# Editing a nanobody against a bacterial ribonuclease P protein

The target was the ribonuclease P protein component from a Bacillota bacterium.

Target sequence: MKVGRLTKNREFRQVYKQGQAYVGRYVVLYVLPRQSSKVTRTGFTVGKKVGGAVQRNRVRRRLKEAYGLLKPRIRAGYDLVFVARPRALTVRFQVLREEVRFLCTRAKLLIIKEGPISG

Starting nanobody, numbered sequentially along the chain: QVQLVETGGGLVQPGGSLKLSCAASGSISSLDSVGWYRQAPGKQRELVATMFSSGTTLSEDSVKGRFTISRDNAKNTVYLQMNSLKPEDTAVYYCNADYDGSELVRYWGQGTQVTVSS

The two are predicted to dock like this:
């Protein structure tokens, strides 16, 4: 499958400027709805305050992995940017994954089927 | 399939406390998360707090520091301790359980009324 990725600086800037931010302890999620899109595109950035290139690449990889586990449940039609905060450098992976899940829940990005309604 | 029953709602004065309970029946071994939502009259249902299967908890900013979600694993019961209650907290509170199988499925309880009023 071809992944929906934001790759151009202008795409990231548009999401930061026009998107809604959801702030967590380790991650900030920016969400920008896209008209008529059948795909959700994602970008992952790591602030320079997190550390040097090796540390930032490790954090970026962990953040991508955390999102990847959730991706099958994500609605189409959005541009998303996940920004790692400095505390993300040392967070346990499970905690990072759960915060990503929580931010996506707050942003109403999850495809959730209602269970049987009790009569 | 999971059935959820909320108890513990009621009338309380501002500044007071309540503890809500959500008893789960059925299989909960594969639950992704449990949590609490609330719905005030004329408003949309909003997230309050979530507990993941790992035991990690997260809360909305509006209730952080005042509300605490917890779980008693032996009783398959989830709690919401609500302190420093404000009139703005008045709502029907719903427990949810999310099951992550072939699809992500959410089950709701029937709700319990919390009223914060002089």
């Amino acid at each position: 499958m071809k992944v929906g990725r934001l790759t151009k600086n202008r795409e990231f800037r548009q999401v930061y400027k026009q998107g809604q931010a959801y702030v967590g302890r380790y991650v900030v999620l920016y969400v920008l709805p896209r008209q008529s899109s059948k795909v959700t595109r994602t970008g992952f950035t790591v602030g320079k305050k997190v550390g040097g290139a090796v540390q930032r690449n490790r954090v970026r990889r962990r953040l991508k992995e955390a999102y990847g586990l959730l991706k099958p449940r994500i609605r189409a039609g959005y541009d998303l940017v996940f920004v790692a905060r400095p505390r993300a450098l040392t967070v346990r992976f499970q905690v990072l994954r759960e915060e990503v899940r929580f931010l996506c829940t707050r942003a109403k990005l999850l495809i959730i089927k209602e269970g049987p309604i009790s009569g | 399939q999971v059935q959820l029953v909320e108890t513990g709602g009621g009338l309380v004065q501002p500044g007071g406390s309540l503890k809500l309970s959500c008893a789960a029946s059925g299989s909960i071994s594969s639950l992704d998360s449990v949590g609490w939502y609330r719905q005030a009259p004329g408003k949309q249902r909003e997230l309050v707090a979530t507990m993941f299967s790992s035991g990690t908890t997260l809360s909305e900013d509006s209730v952080k520091g005042r509300f605490t979600i917890s779980r008693d694993n032996a009783k398959n019961t989830v709690y919401l301790q609500m302190n420093s209650l404000k009139p703005e907290d008045t709502a029907v509170y719903y427990c949810n359980a999310d099951y992550d199988g072939s699809e992500l499925v959410r089950y709701w309880g029937q709700g319990t009324q919390v009223t914060v009023s002089s």

All structures and outcomes here were computed, and none rests on a binding measurement.

## Trial 1: Asp100Glu and Val105Ile

Asp100Glu and Val105Ile, both in CDR3, made a poorer predicted binder than the start. Glu100 kept the aspartate's salt bridge to target Arg73 and also reached Arg101, but binder Asp32 lost its own bridge to Arg101. Ile105 only grazed target Lys113, where valine had packed. Either edit could have been responsible, and neither was kept.

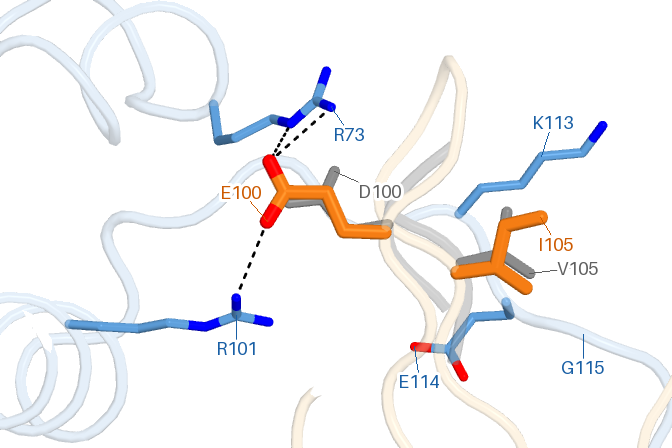
Asp100Glu and Val105Ile near Arg73, Arg101 and Lys113, with old side chains gray, new ones orange and target residues blue. These views use one predicted model apiece and draw its polar contacts as dashes; the description keeps to bonds found in a majority of the models.

## Trial 2: Asp98Leu and Val105Ile

Pairing Asp98Leu with Val105Ile in CDR3 improved predicted binding. Asp98 had hardly met target Arg101, whereas leucine packed against target Ile112, plausibly trading an underused charge for a hydrophobic contact. Ile105 lay against target Lys113, as valine had. The credit could not be divided, and both edits entered the working design.

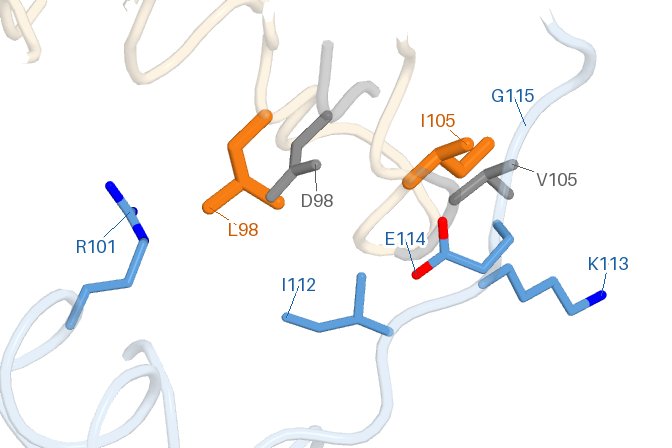
Asp98Leu and Val105Ile with target Arg101, Ile112 and Lys113.

## Trial 3: Asp100Tyr and Ser102Glu

The CDR3 edits Asp100Tyr and Ser102Glu were computed to be unfavorable. Tyr100 packed against target Arg73 and Arg101 and hydrogen-bonded to the Leu69 backbone, while Glu102 gained a backbone hydrogen bond to Arg73. These apparently did not replace the aspartate's salt bridges to those arginines, although neither edit was isolated. Both were dropped.

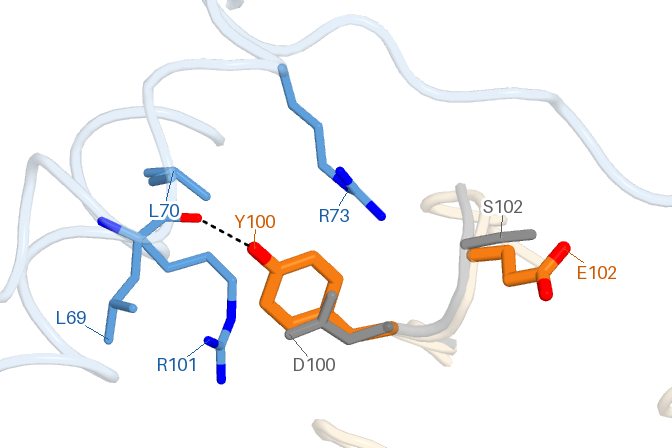
Asp100Tyr and Ser102Glu with target Leu69, Leu70, Arg73 and Arg101.

## Trial 4: Leu104Phe

Leu104Phe, in CDR3, was inferior by the score. Leucine had nestled against target Arg73, Leu110 and Ile112, its backbone paired with that of Lys113. Phenylalanine kept all this and also reached Leu70 and Arg101. The extra contacts did not explain the decline, though the ring may have crowded the site. Leucine stayed.

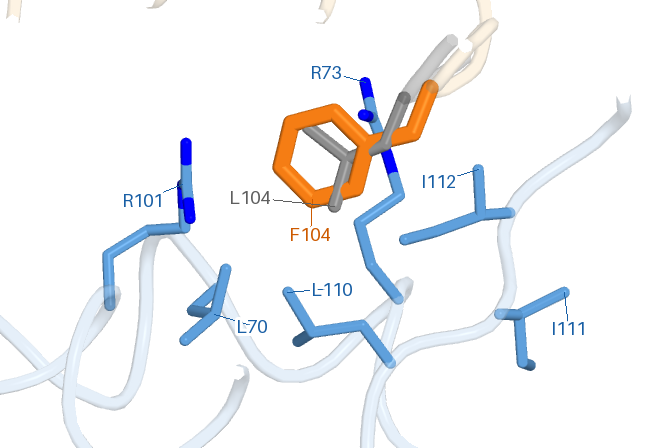
Leu104Phe among target Leu70, Arg73, Arg101, Leu110 and Ile112.

## Trial 5: Leu58Tyr

Leu58Tyr, in CDR2, was predicted to be helpful. Tyrosine preserved leucine's packing against target Phe102 and added a hydrogen bond to Arg106. A ring tipped with a hydroxyl seemed well matched to a hydrophobic patch with a polar rim. Tyr58 joined the working design.

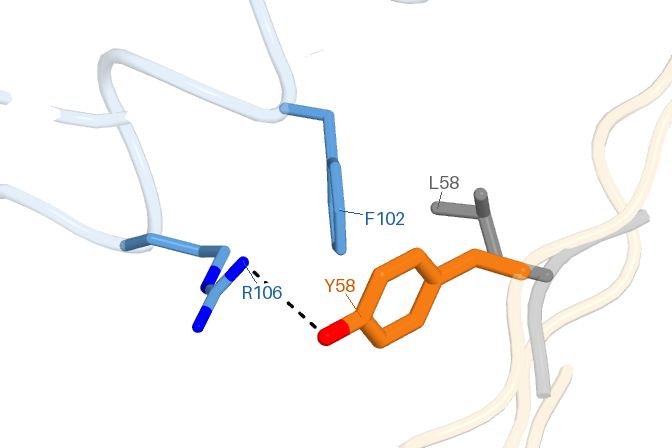
Leu58Tyr beside target Phe102 and Arg106.

## Trial 6: Ser54Glu

With Ser54Glu in CDR2, predicted binding was sharply reduced. Serine had rested against target Gln94 and hydrogen-bonded to Glu98 through both side chain and backbone. Glutamate found a salt bridge to target Arg92, but lost the side-chain bond and brought its negative charge close to Glu98. Binder Ser53, Thr56 and Thr57 also lost contacts, suggesting a disturbed loop. Serine was retained.

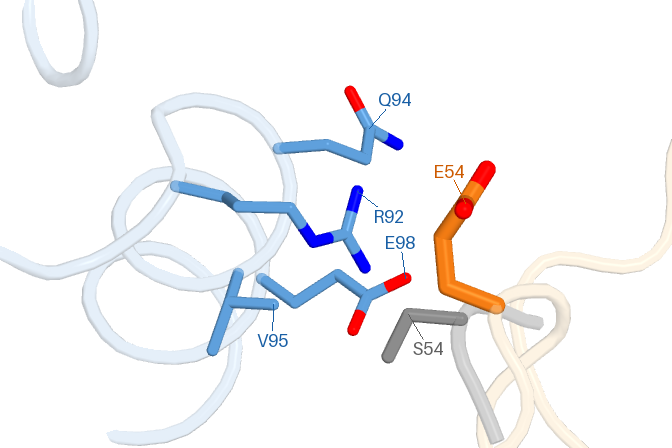
Ser54Glu with target Arg92, Gln94 and Glu98.

## Trial 7: Ser54Arg and Ile105Gln

Ser54Arg in CDR2 and Ile105Gln in CDR3 gave a much poorer predicted binder and were discarded. Arg54 gave up serine's hydrogen bonds to target Glu98 and approached the like-charged Arg92. Gln105 still lay against target Lys113, so the contacts pointed toward position 54 without proving it responsible.

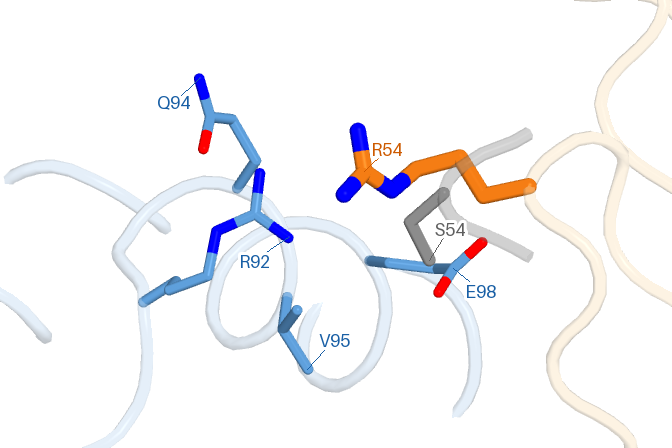
Ser54Arg with target Arg92, Gln94 and Glu98.

## Trial 8: Ser102Thr

Ser102Thr, in CDR3, left predicted binding essentially unchanged. Serine had only brushed target Arg73, and threonine formed a backbone hydrogen bond to it. Such a bond needs no particular side chain, and it brought no evident benefit here. The working design kept serine.

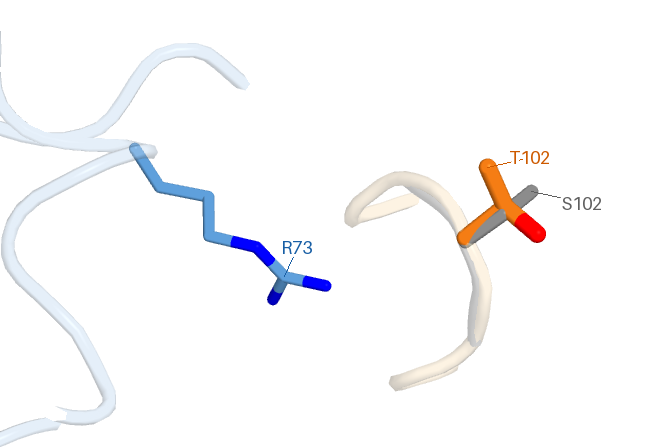
Ser102Thr beside target Arg73.

## Trial 9: Ser53Asp and Tyr58Phe

Together, the CDR2 edits Ser53Asp and Tyr58Phe were predicted to be harmful. Asp53 kept serine's hydrogen bond to target Gln94, but the bond to Glu98 gave way to a close approach of like charges. Phe58 still packed against target Phe102 but had no hydroxyl for Arg106. Either could have mattered, and neither was adopted.

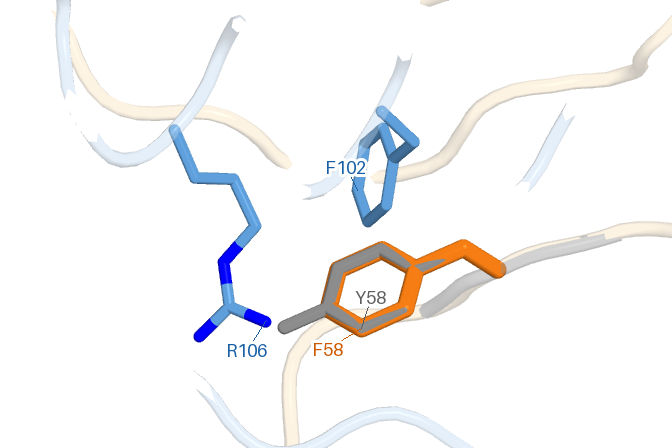
Tyr58Phe beside target Phe102 and Arg106.

## Trial 10: Leu104Ile

Leu104Ile was predicted to be harmless but offered no gain, so leucine remained. Isoleucine reproduced the packing against target Arg73, Leu110 and Ile112 and the backbone pairing with Lys113. This CDR3 position seemed indifferent to branching in an aliphatic side chain of the same size.

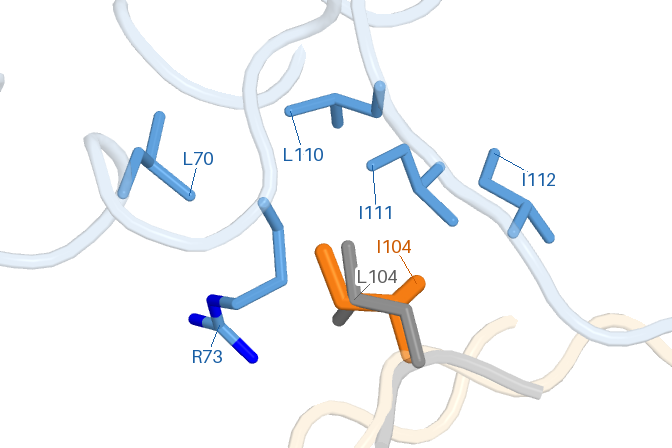
Leu104Ile among target Arg73, Leu110 and Ile112.

## Trial 11: Tyr58Gly

Tyr58Gly was far inferior by the score and was set aside. Removing the side chain nearly abolished contact with target Phe102 and eliminated the hydrogen bond to Arg106. Binder Ser53 also lost its bonds to target Gln94 and Glu98, so the tyrosine may have helped seat the rest of CDR2.

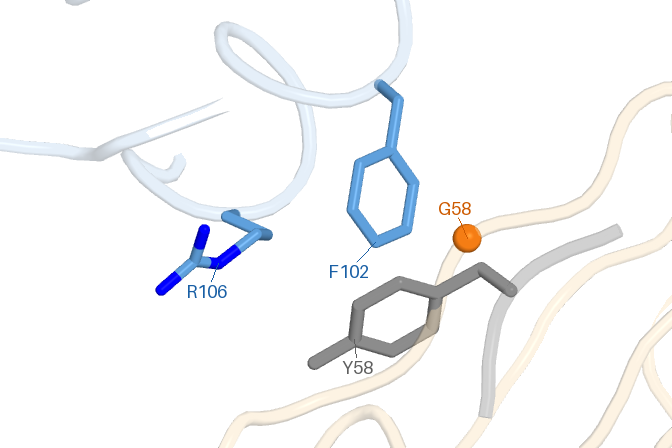
Tyr58Gly beside target Phe102 and Arg106.

## Trial 12: Thr56Ser

Predicted binding stayed about the same with Thr56Ser in CDR2. Threonine had packed against target Val95 and hydrogen-bonded to Glu98, while serine only skimmed them. Those contacts apparently counted for little, perhaps because binder Ser53 and Ser54 also engaged Glu98. Threonine was left in place.

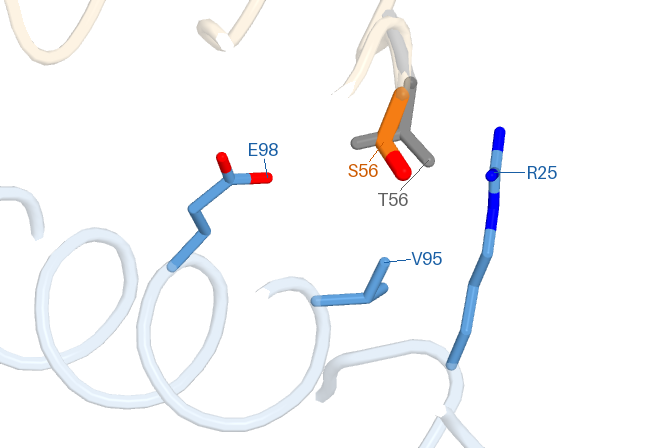
Thr56Ser with target Arg25, Val95 and Glu98.

## Trial 13: Leu104Trp

Leu104Trp was computed to be strongly unfavorable and was not kept. Like phenylalanine, tryptophan retained leucine's contacts and extended to target Leu70 and Arg101. The larger ring fared worse still, which suggested that the space was limited and that touching more of the target did not mean fitting it better.

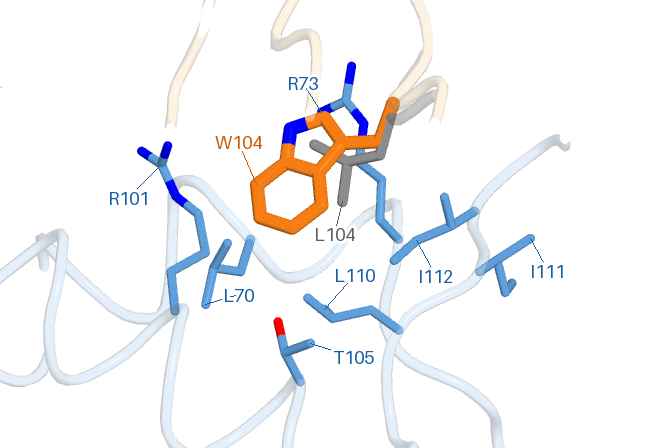
Leu104Trp among target Leu70, Arg73, Arg101, Leu110 and Ile112.

## Trial 14: Ser54Arg

On its own, Ser54Arg greatly reduced predicted binding and was rejected. Arginine still packed against target Gln94, but the hydrogen bonds to Glu98 disappeared, as did those from binder Ser53 to Gln94 and Glu98. Since long side chains of either charge had fared badly, small size and a hydroxyl probably mattered most here.

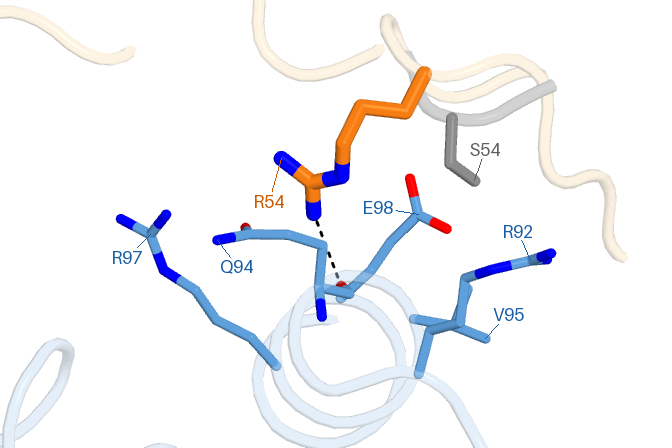
Ser54Arg with target Arg92, Gln94, Arg97 and Glu98.

## Trial 15: Tyr58Asn and Asp100Asn

Tyr58Asn with Asp100Asn was predicted to be very harmful. Asn58 still met target Phe102 but no longer bonded to Arg106. In the working design, Asp100 formed salt bridges with target Arg73, Arg97 and Arg101; the neutral amide managed only a hydrogen bond to Arg73. Both losses were plausible causes, and both edits were dropped.

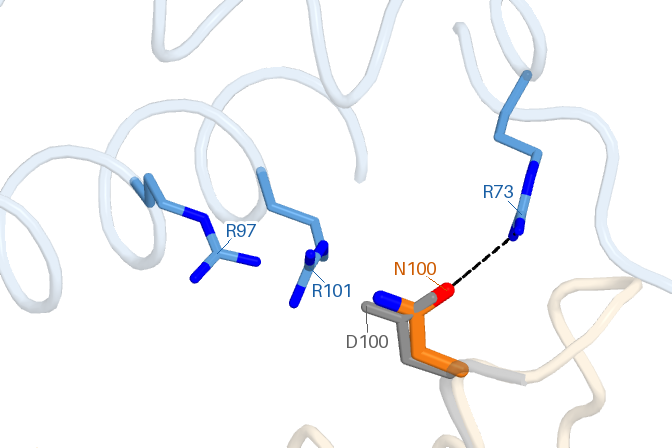
Asp100Asn facing target Arg73, Arg97 and Arg101.

## Trial 16: Tyr58Met and Ile105Tyr

Combining Tyr58Met and Ile105Tyr produced a far poorer predicted binder. Methionine packed against target Glu99 and Phe102 but lacked the hydrogen bond to Arg106, and binder Thr57 lost its backbone bond to target Arg25. Tyr105 lay against target Lys113, as isoleucine had. The visible changes centered on CDR2, though either edit could have contributed. Neither was carried forward.

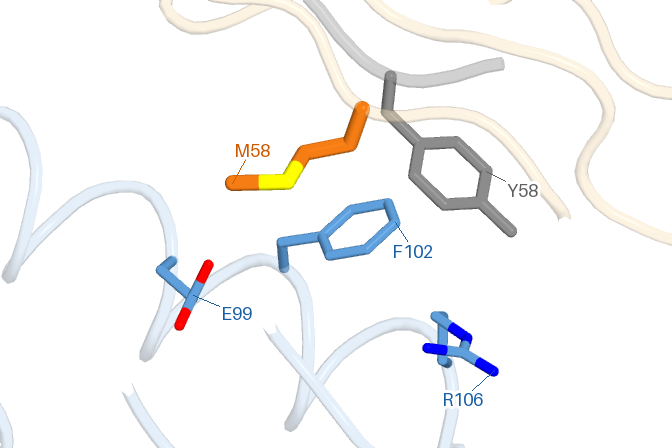
Tyr58Met with target Glu99, Phe102 and Arg106.

## Trial 17: Asp100Lys

Asp100Lys was computed to be highly unfavorable. Reversing the charge removed the salt bridges to target Arg73, Arg97 and Arg101 and placed a positive group near Arg101. This single edit gave the clearest sign that the arginine cluster favored an acidic partner. Aspartate stayed.

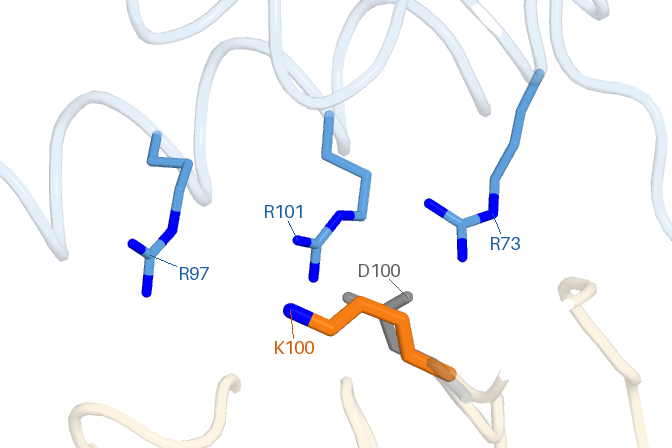
Asp100Lys facing target Arg73, Arg97 and Arg101.

## Trial 18: Phe52Asn and Leu104Tyr

Phe52Asn in CDR2 and Leu104Tyr in CDR3 were markedly inferior by the score. Asn52 kept contact with target Phe102 but lost the ring's packing against Glu98, and framework Leu47 came away from Phe102. Tyr104 spread toward target Leu70 and Arg101, as the other aromatics had. The two effects could not be separated, and neither edit was kept.

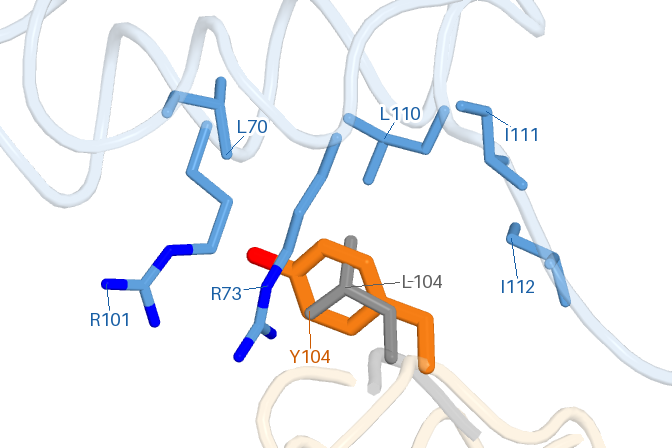
Leu104Tyr among target Leu70, Arg73, Arg101, Leu110 and Ile112.

## The final design

The best design overall came from trial 5 and carried Leu58Tyr, Asp98Leu and Val105Ile. It was a far better predicted binder than the start, with a confidently modelled interface.

Final sequence: QVQLVETGGGLVQPGGSLKLSCAASGSISSLDSVGWYRQAPGKQRELVATMFSSGTTYSEDSVKGRFTISRDNAKNTVYLQMNSLKPEDTAVYYCNALYDGSELIRYWGQGTQVTVSS

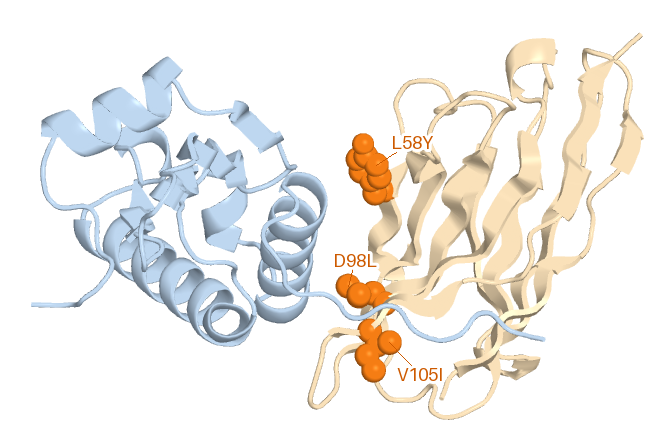
The final complex, with the target pale blue, the binder pale orange and side chains that differ from the start as orange spheres.

## What this target wants from a binder

In CDR2, the predictions favored tyrosine at position 58, packing against target Phe102 and bonding to Arg106, and a small serine at 54 to engage target Glu98. Binder Ser53 and Phe52 also looked worth keeping, although each was changed only alongside another edit.

In CDR3, they favored aspartate at 100, facing target Arg73, Arg97 and Arg101, and leucine or isoleucine at 104, against target Leu110 and Ile112. Leu98 and Ile105, beside target Ile112 and Lys113, were favored as a pair. The backbones of binder residues 104 and 106 also paired with the target's C-terminal stretch around Lys113. Positions 56 and 102 tolerated swaps between serine and threonine.

The predictions argued against aromatic rings at 104, long charged side chains at 54, a positive charge at 100 and removal of the side chain at 58. Every design that replaced Asp100 or Tyr58 fared worse, and added contacts alone were no guarantee of better predicted binding.